The target is a DUF1844 domain-containing protein from a Deltaproteobacteria bacterium: MPEAEASPASNDTQAQPQETQAFKAFSQGREAAPEITFSTFVVGLSTQALVHLGELPDPHTNQPAADLSAAQQLIDIIAMLEQKTRGNLDRDEQTMLEAILFELRMKYVERARH

The starting design is a 65-residue minibinder: DVRRQRRIFYRALRKALKEMEPIRDALKEIIEELGLGSDSPVTIFYKTIAWHIDVIKEVLKRRDQ

Co-folded model of the target and the binder:
């Protein structure tokens, strides 16, 4: 017969404050802390596209992650964001978005030729 | 022209890096201070941000070559 080992009952109904503390720590000093901007979000999408275009290997696996279909999808998402944000971007944001799309589309065409 | 657009593109990468690195560092401090595990949403977000930082740094490094 298997020997049963009873775990001691814990009446610890105390809150688990770690996630609450993480939110408070991250949100403290919002006006002084760095924030993610629209331009930085779009750069994040473009870095994924660059890896899928075969511009560099995935830095965490060290393996090629070229996937032209995934790259095209990310470029299309960035283009959709440009459409949805028309009239609502400042000059620097618009200029960066145009440059990002230009660069990614050029690299896509270069890759797609082969 | 292509050279101007490329300069703007690299400037966007550098600006994004300056924004992301302090966020990554803040997340690391929170993870260590609270002893958060690898499956915590905070730890996952830290790893995601770190991945983007590593990609940007490599792209910028290859520009200089």

The binder lies across the site with two helices. Its first helix runs from the target's T95–E103 stretch, past T40 and the P34–T37 loop, to the helix bearing A22 and F26. Its second faces target residues V43–V51 and the E55–H60 loop. All structures and binding outcomes here come from computation, with none measured by experiment.

## Mutant 1: L13K and R62W

Together, L13K and R62W greatly reduce predicted binding relative to the starting design. Binder L13 grazes target V43, while R62 rests on target L56 and hydrogen-bonds to the backbone of E55. The mutant has no reliable pose, so its contacts are unknown. A charge beside valine or the loss of arginine's hydrogen bond could each be costly.

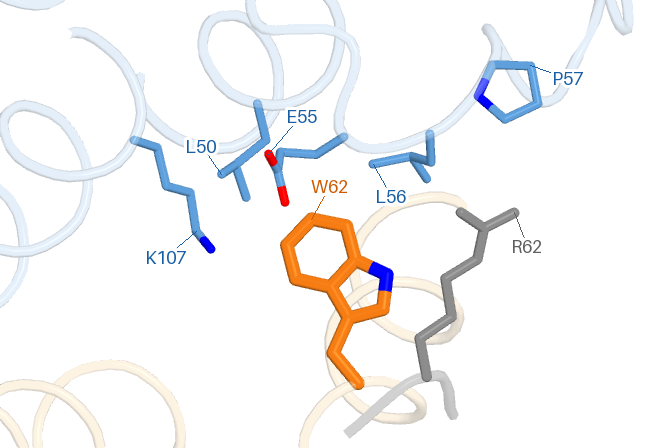
R62W laid onto the earlier pose near target E55 and L56, with the old side chain gray, the new one orange and target residues blue. Dashes in these pictures mark polar contacts in a single prediction; the text goes by what most predictions agree on, which may be fewer bonds.

## Mutant 2: I8L and F9N

The pair I8L and F9N is predicted to be strongly deleterious. In the starting design, I8 sits against target T95 and A99, and F9 against target I100 and E103. Again, the mutant cannot be placed with confidence. Trading an aromatic ring for a small polar amide seems more disruptive than swapping isomers, though neither change is tested alone.

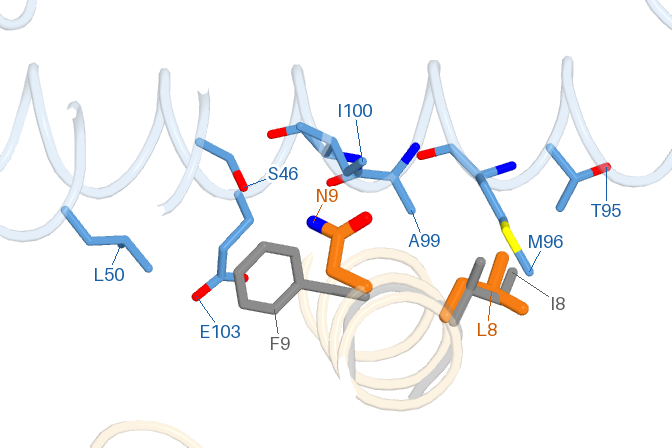
I8L and F9N laid onto the earlier pose, near target T95, A99, I100 and E103.

## Mutant 3: R6Q, M20F and E58D

Predicted binding falls with R6Q, M20F and E58D. Neutral glutamine gives up R6's salt bridge to target E103, although it also removes a positive charge near target K107. F20 still meets target T40, and D58 still meets target L56. Binder H52 loses its hydrogen bond to the backbone of target G44, so either lost polar contact may contribute.

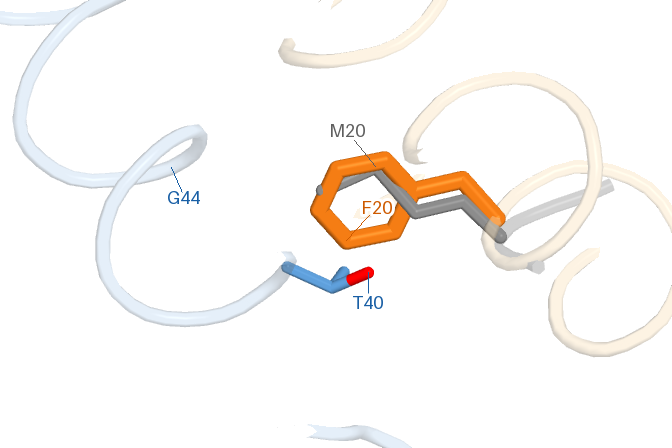
M20F beside target T40 and G44.

## Mutant 4: Q5S and E58H

Combining Q5S with E58H reduces predicted binding. Binder Q5 spans target A99 and F102, whereas the shorter serine reaches only F102. Histidine at 58 lets go of target L56. Binder H52 gains a hydrogen bond to target Q48, apparently too little to offset the thinner packing.

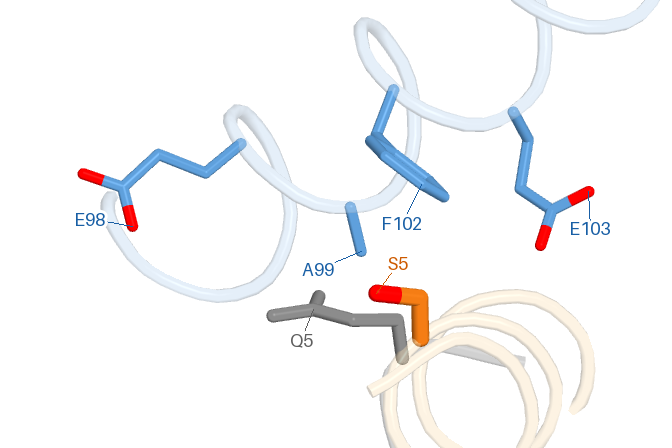
Q5S near target A99 and F102.

## Mutant 5: Q5K, E19Q and D54A

Q5K, E19Q and D54A are jointly predicted to be deleterious. Like serine, lysine at 5 keeps target F102 but misses A99. Alanine at 54 drops aspartate's contact with target P59 and its hydrogen bond to H60. Binder Q19 retains the hydrogen bond to target T40 and adds one to T37, which makes the other two changes likelier culprits.

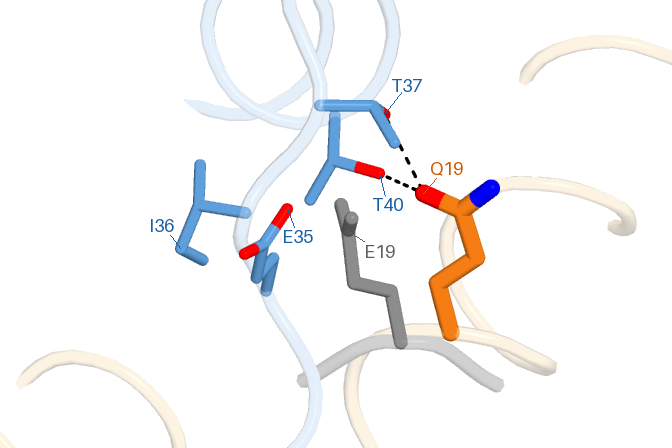
E19Q beside target T37 and T40.

## Mutant 6: I23R

On its own, I23R improves predicted binding. The isoleucine lies against target F26 and I36. Arginine keeps I36, leaves F26, brushes along target R30 and hydrogen-bonds to the backbone of target P34. A long side chain with a donor at its tip suits a loop with available carbonyls, and this may outweigh the like charge of R30. This mutant becomes the running best.

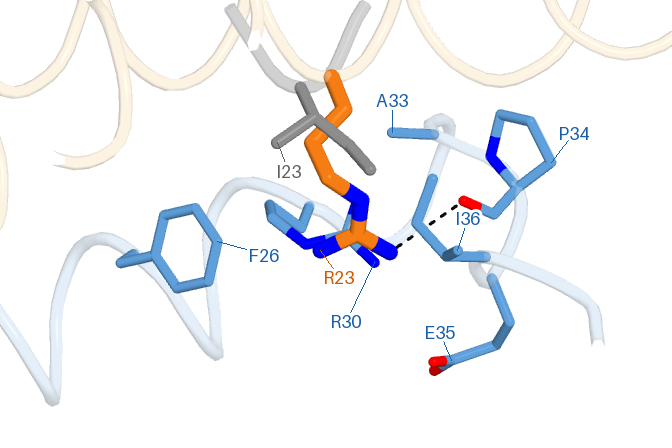
I23R among target F26, R30, P34 and I36.

## Mutant 7: Q5M, R11E and L34F

Adding Q5M, R11E and L34F is predicted to be beneficial. Methionine at 5 keeps target A99 and F102 and extends to E98. Where binder L34 touches only target A22, phenylalanine covers Q21, A22 and A25, and its backbone hydrogen-bonds to target Q18. Position 11 makes no lasting target contact either way.

Broader nonpolar packing at both ends of the first helix is a plausible explanation, since small alanines leave room for a large neighbor. All three changes join the running best.

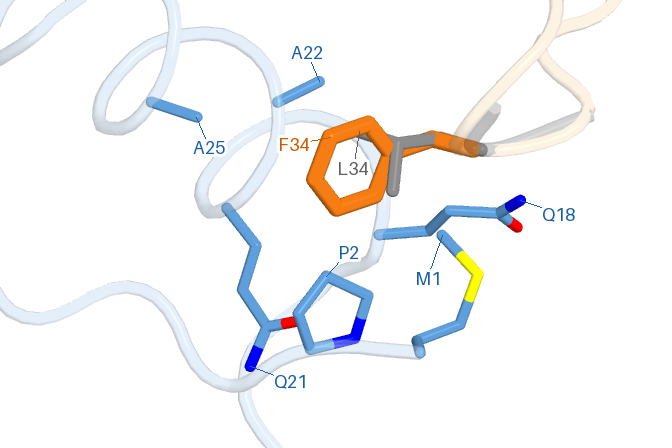
L34F beside target Q18, Q21, A22 and A25.

## Mutant 8: W51F and D54S

With W51F and D54S, predicted binding is reduced. Binder W51 reaches across target Q48, V51, D58, P59 and H60 and hydrogen-bonds to D58. Phenylalanine, smaller and without the indole NH, keeps only P59. Serine at 54 loses aspartate's contact with that same proline, so both changes loosen the modelled hold on this loop.

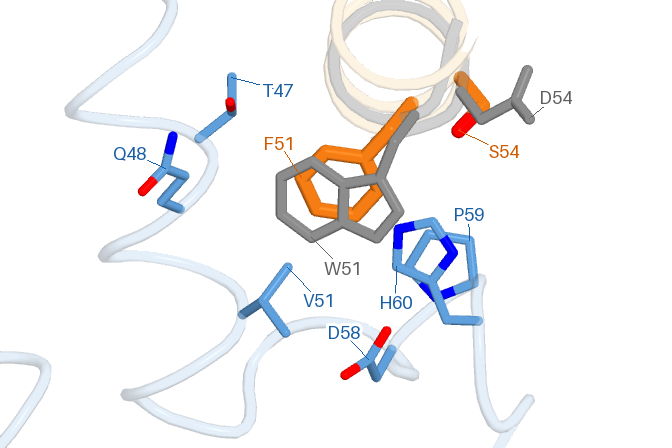
W51F and D54S facing target D58, P59 and H60.

## Mutant 9: R4E and E33R

The charge reversals R4E and E33R leave predicted binding essentially unchanged. Binder R4 only skims target T95, and glutamate makes no lasting contact. Binder E33 forms a salt bridge with target R30; arginine puts a like charge there but pairs with target E31 instead. One bridge may simply compensate for the other. Neither change is kept.

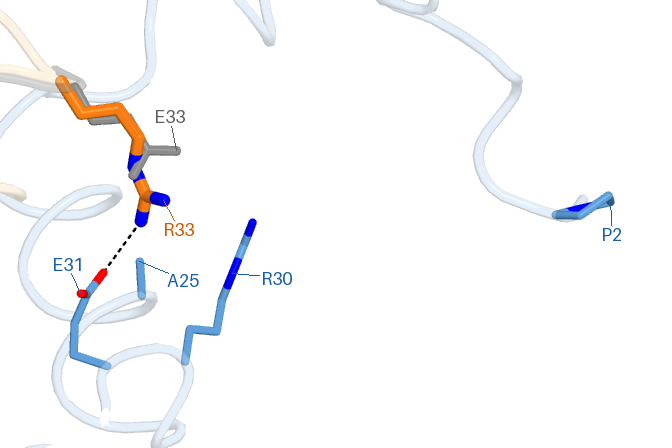
E33R near target R30 and E31.

## Mutant 10: M20F, S38P and I56A

Predicted binding drops sharply with M20F, S38P and I56A. Binder I56 nestles against target V43 and T47, while alanine scarcely reaches T47, probably leaving a gap. F20 preserves the contact with target T40. Position 38, in the binder's loop, stays clear of the target, though proline could alter the backbone there.

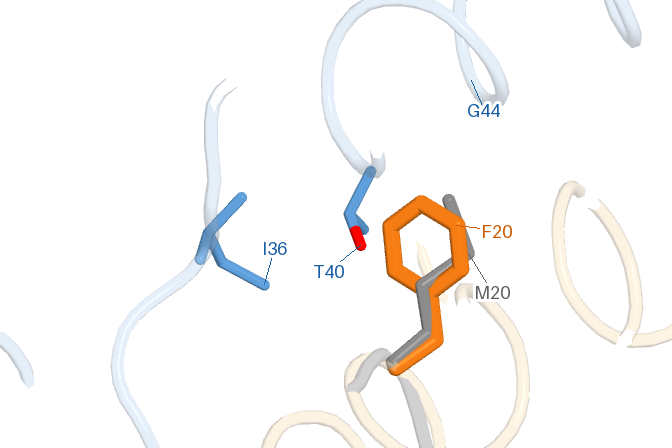
M20F near target I36, T40 and G44.

## Mutant 11: E19S and W51L

E19S with W51L is predicted to be highly deleterious. In the running best, binder E19 hydrogen-bonds to target T40 and to both the side chain and backbone of T37. Serine appears too short to keep these bonds. Leucine at 51 retains only target P59 from the tryptophan's broad footprint, so two separate anchors are weakened at once.

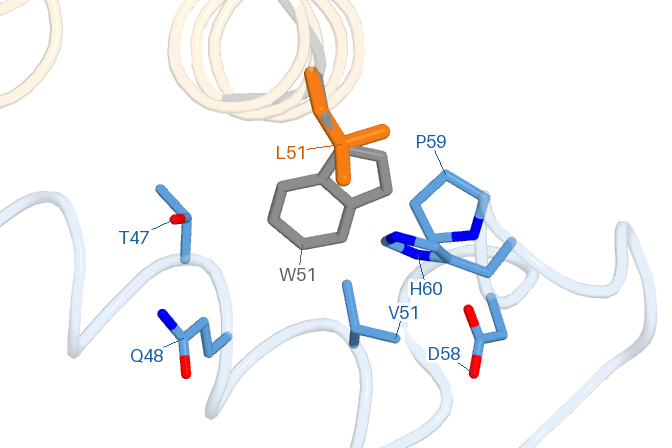
W51L near target V51, D58, P59 and H60.

## Mutant 12: P22K and V42L

Predicted binding is improved by P22K and V42L. Binder V42 has no lasting target contact, but the longer leucine reaches target A22 and F23. Lysine at 22 rests on target P34, as proline does, and removing a mid-helix proline may steady the binder's first helix. Binder A26 also picks up target A33. The gain could come from packing, helix geometry or both, and the pair enters the running best.

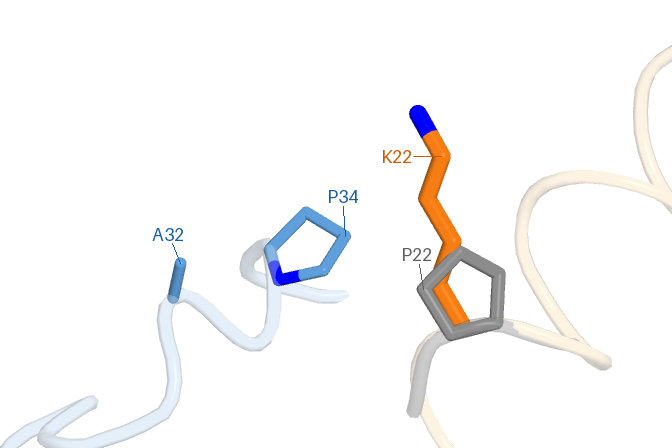
P22K beside target A32 and P34.

## Mutant 13: E19M, L36M and I56V

The combination of E19M, L36M and I56V greatly reduces predicted binding. Methionine at 19 touches target P34 and T40 but lacks glutamate's hydrogen bonds to T37 and T40. In the binder's loop, M36 trades target A22 for Q18. Valine at 56, one carbon shorter than isoleucine, only grazes target V43 and T47. Lost hydrogen bonds and looser packing may both matter.

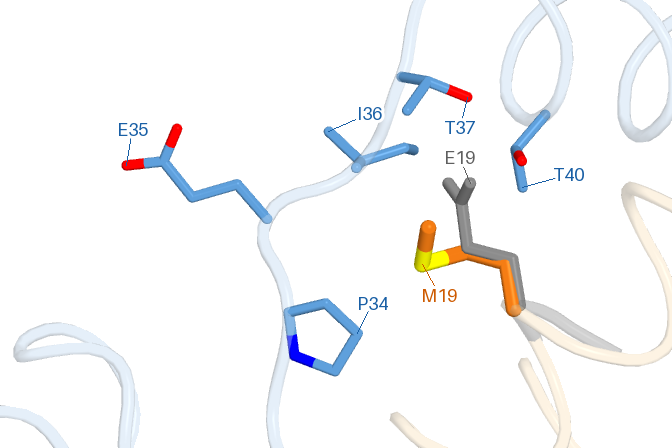
E19M near target P34, T37 and T40.

## Mutant 14: I56Y

The single change I56Y is predicted to be strongly deleterious. Isoleucine here contacts target T47, while tyrosine adds V43 and G44 and a hydrogen bond to the G44 backbone. These local gains do not explain the outcome. Farther away, binder M5 loses its packing against target E98, and R6 and F9 lose theirs against E103. The bulky ring may be wedging the binder out of position.

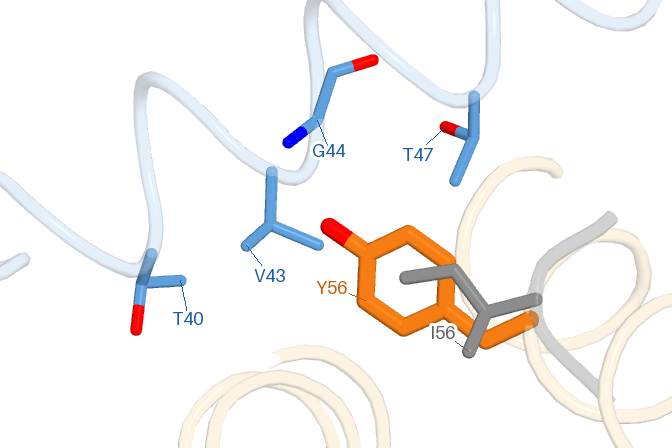
I56Y against target V43, G44 and T47.

## Mutant 15: K61E

K61E is predicted to be neutral. Neither lysine nor glutamate holds a contact with the target from this spot late in the second helix, which may be why reversing the charge matters so little. The running best keeps K61.

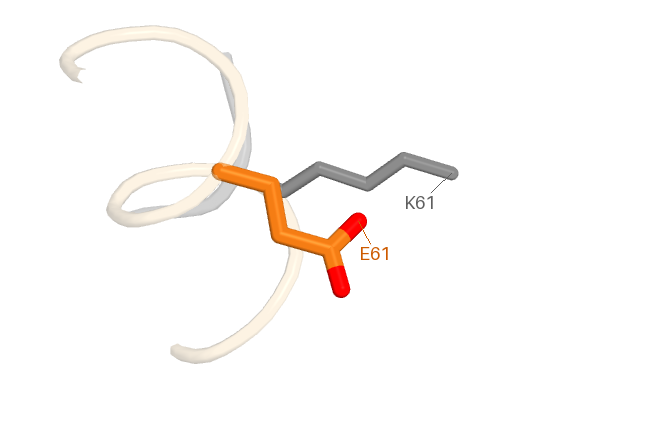
K61E, with no target residue close enough to be drawn.

## Mutant 16: F34M and W51F

Predicted binding is much reduced with F34M and W51F. Methionine at 34 loses the ring's contacts with target Q21, A22 and A25, along with the backbone hydrogen bond to Q18. Phenylalanine at 51 again touches only target P59 and cannot hydrogen-bond to D58. Both large aromatic patches shrink or vanish, so the loss cannot be assigned to one.

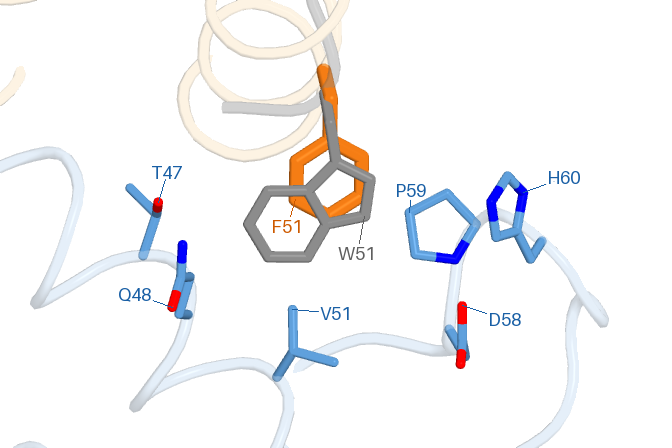
W51F near target Q48, V51, D58, P59 and H60.

## The final design

The best design is mutant 12, which carries Q5M, R11E, P22K, I23R, L34F and V42L. Its interface is modelled with confidence, and its predicted binding is greatly improved over the start.

Its sequence is: DVRRMRRIFYEALRKALKEMEKRRDALKEIIEEFGLGSDSPLTIFYKTIAWHIDVIKEVLKRRDQ

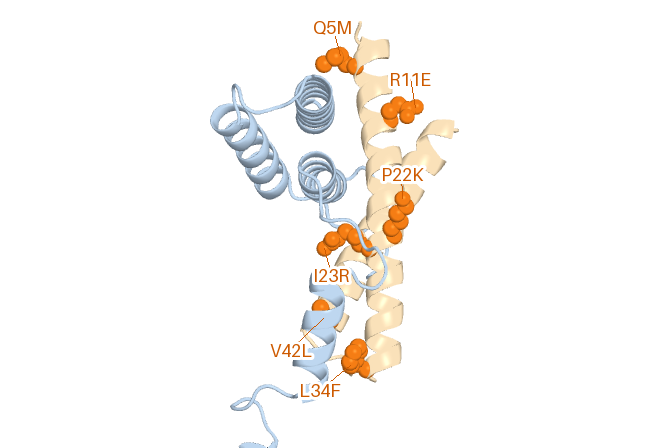
The final complex, with the target pale blue, the binder pale orange and side chains that differ from the start as orange spheres.

## What this target wants

The predictions favor nonpolar coverage at both ends of the binder's first helix: M5, I8 and F9 against the target's T95–E103 stretch, and F34, joined by L42 from the second helix, around target A22. Between them, they favor long polar side chains, with E19 bonding to target T37 and T40 and R23 to the backbone of P34. Nearer the start of that helix, R6 pairs with target E103.

On the second helix, they favor tryptophan at 51 for its breadth and its hydrogen bond to target D58, aspartate at 54 beside target P59 and H60, and isoleucine at 56 against target T47. Charge appears more flexible at binder positions 4, 33 and 61.

The changes to avoid, on these predictions, are shrinking W51, removing the hydrogen bonds at 19, and making position 56 either smaller or much bulkier. Of these, only the tyrosine at 56 is tested alone, and it shows that extra local contacts can come with much weaker predicted binding.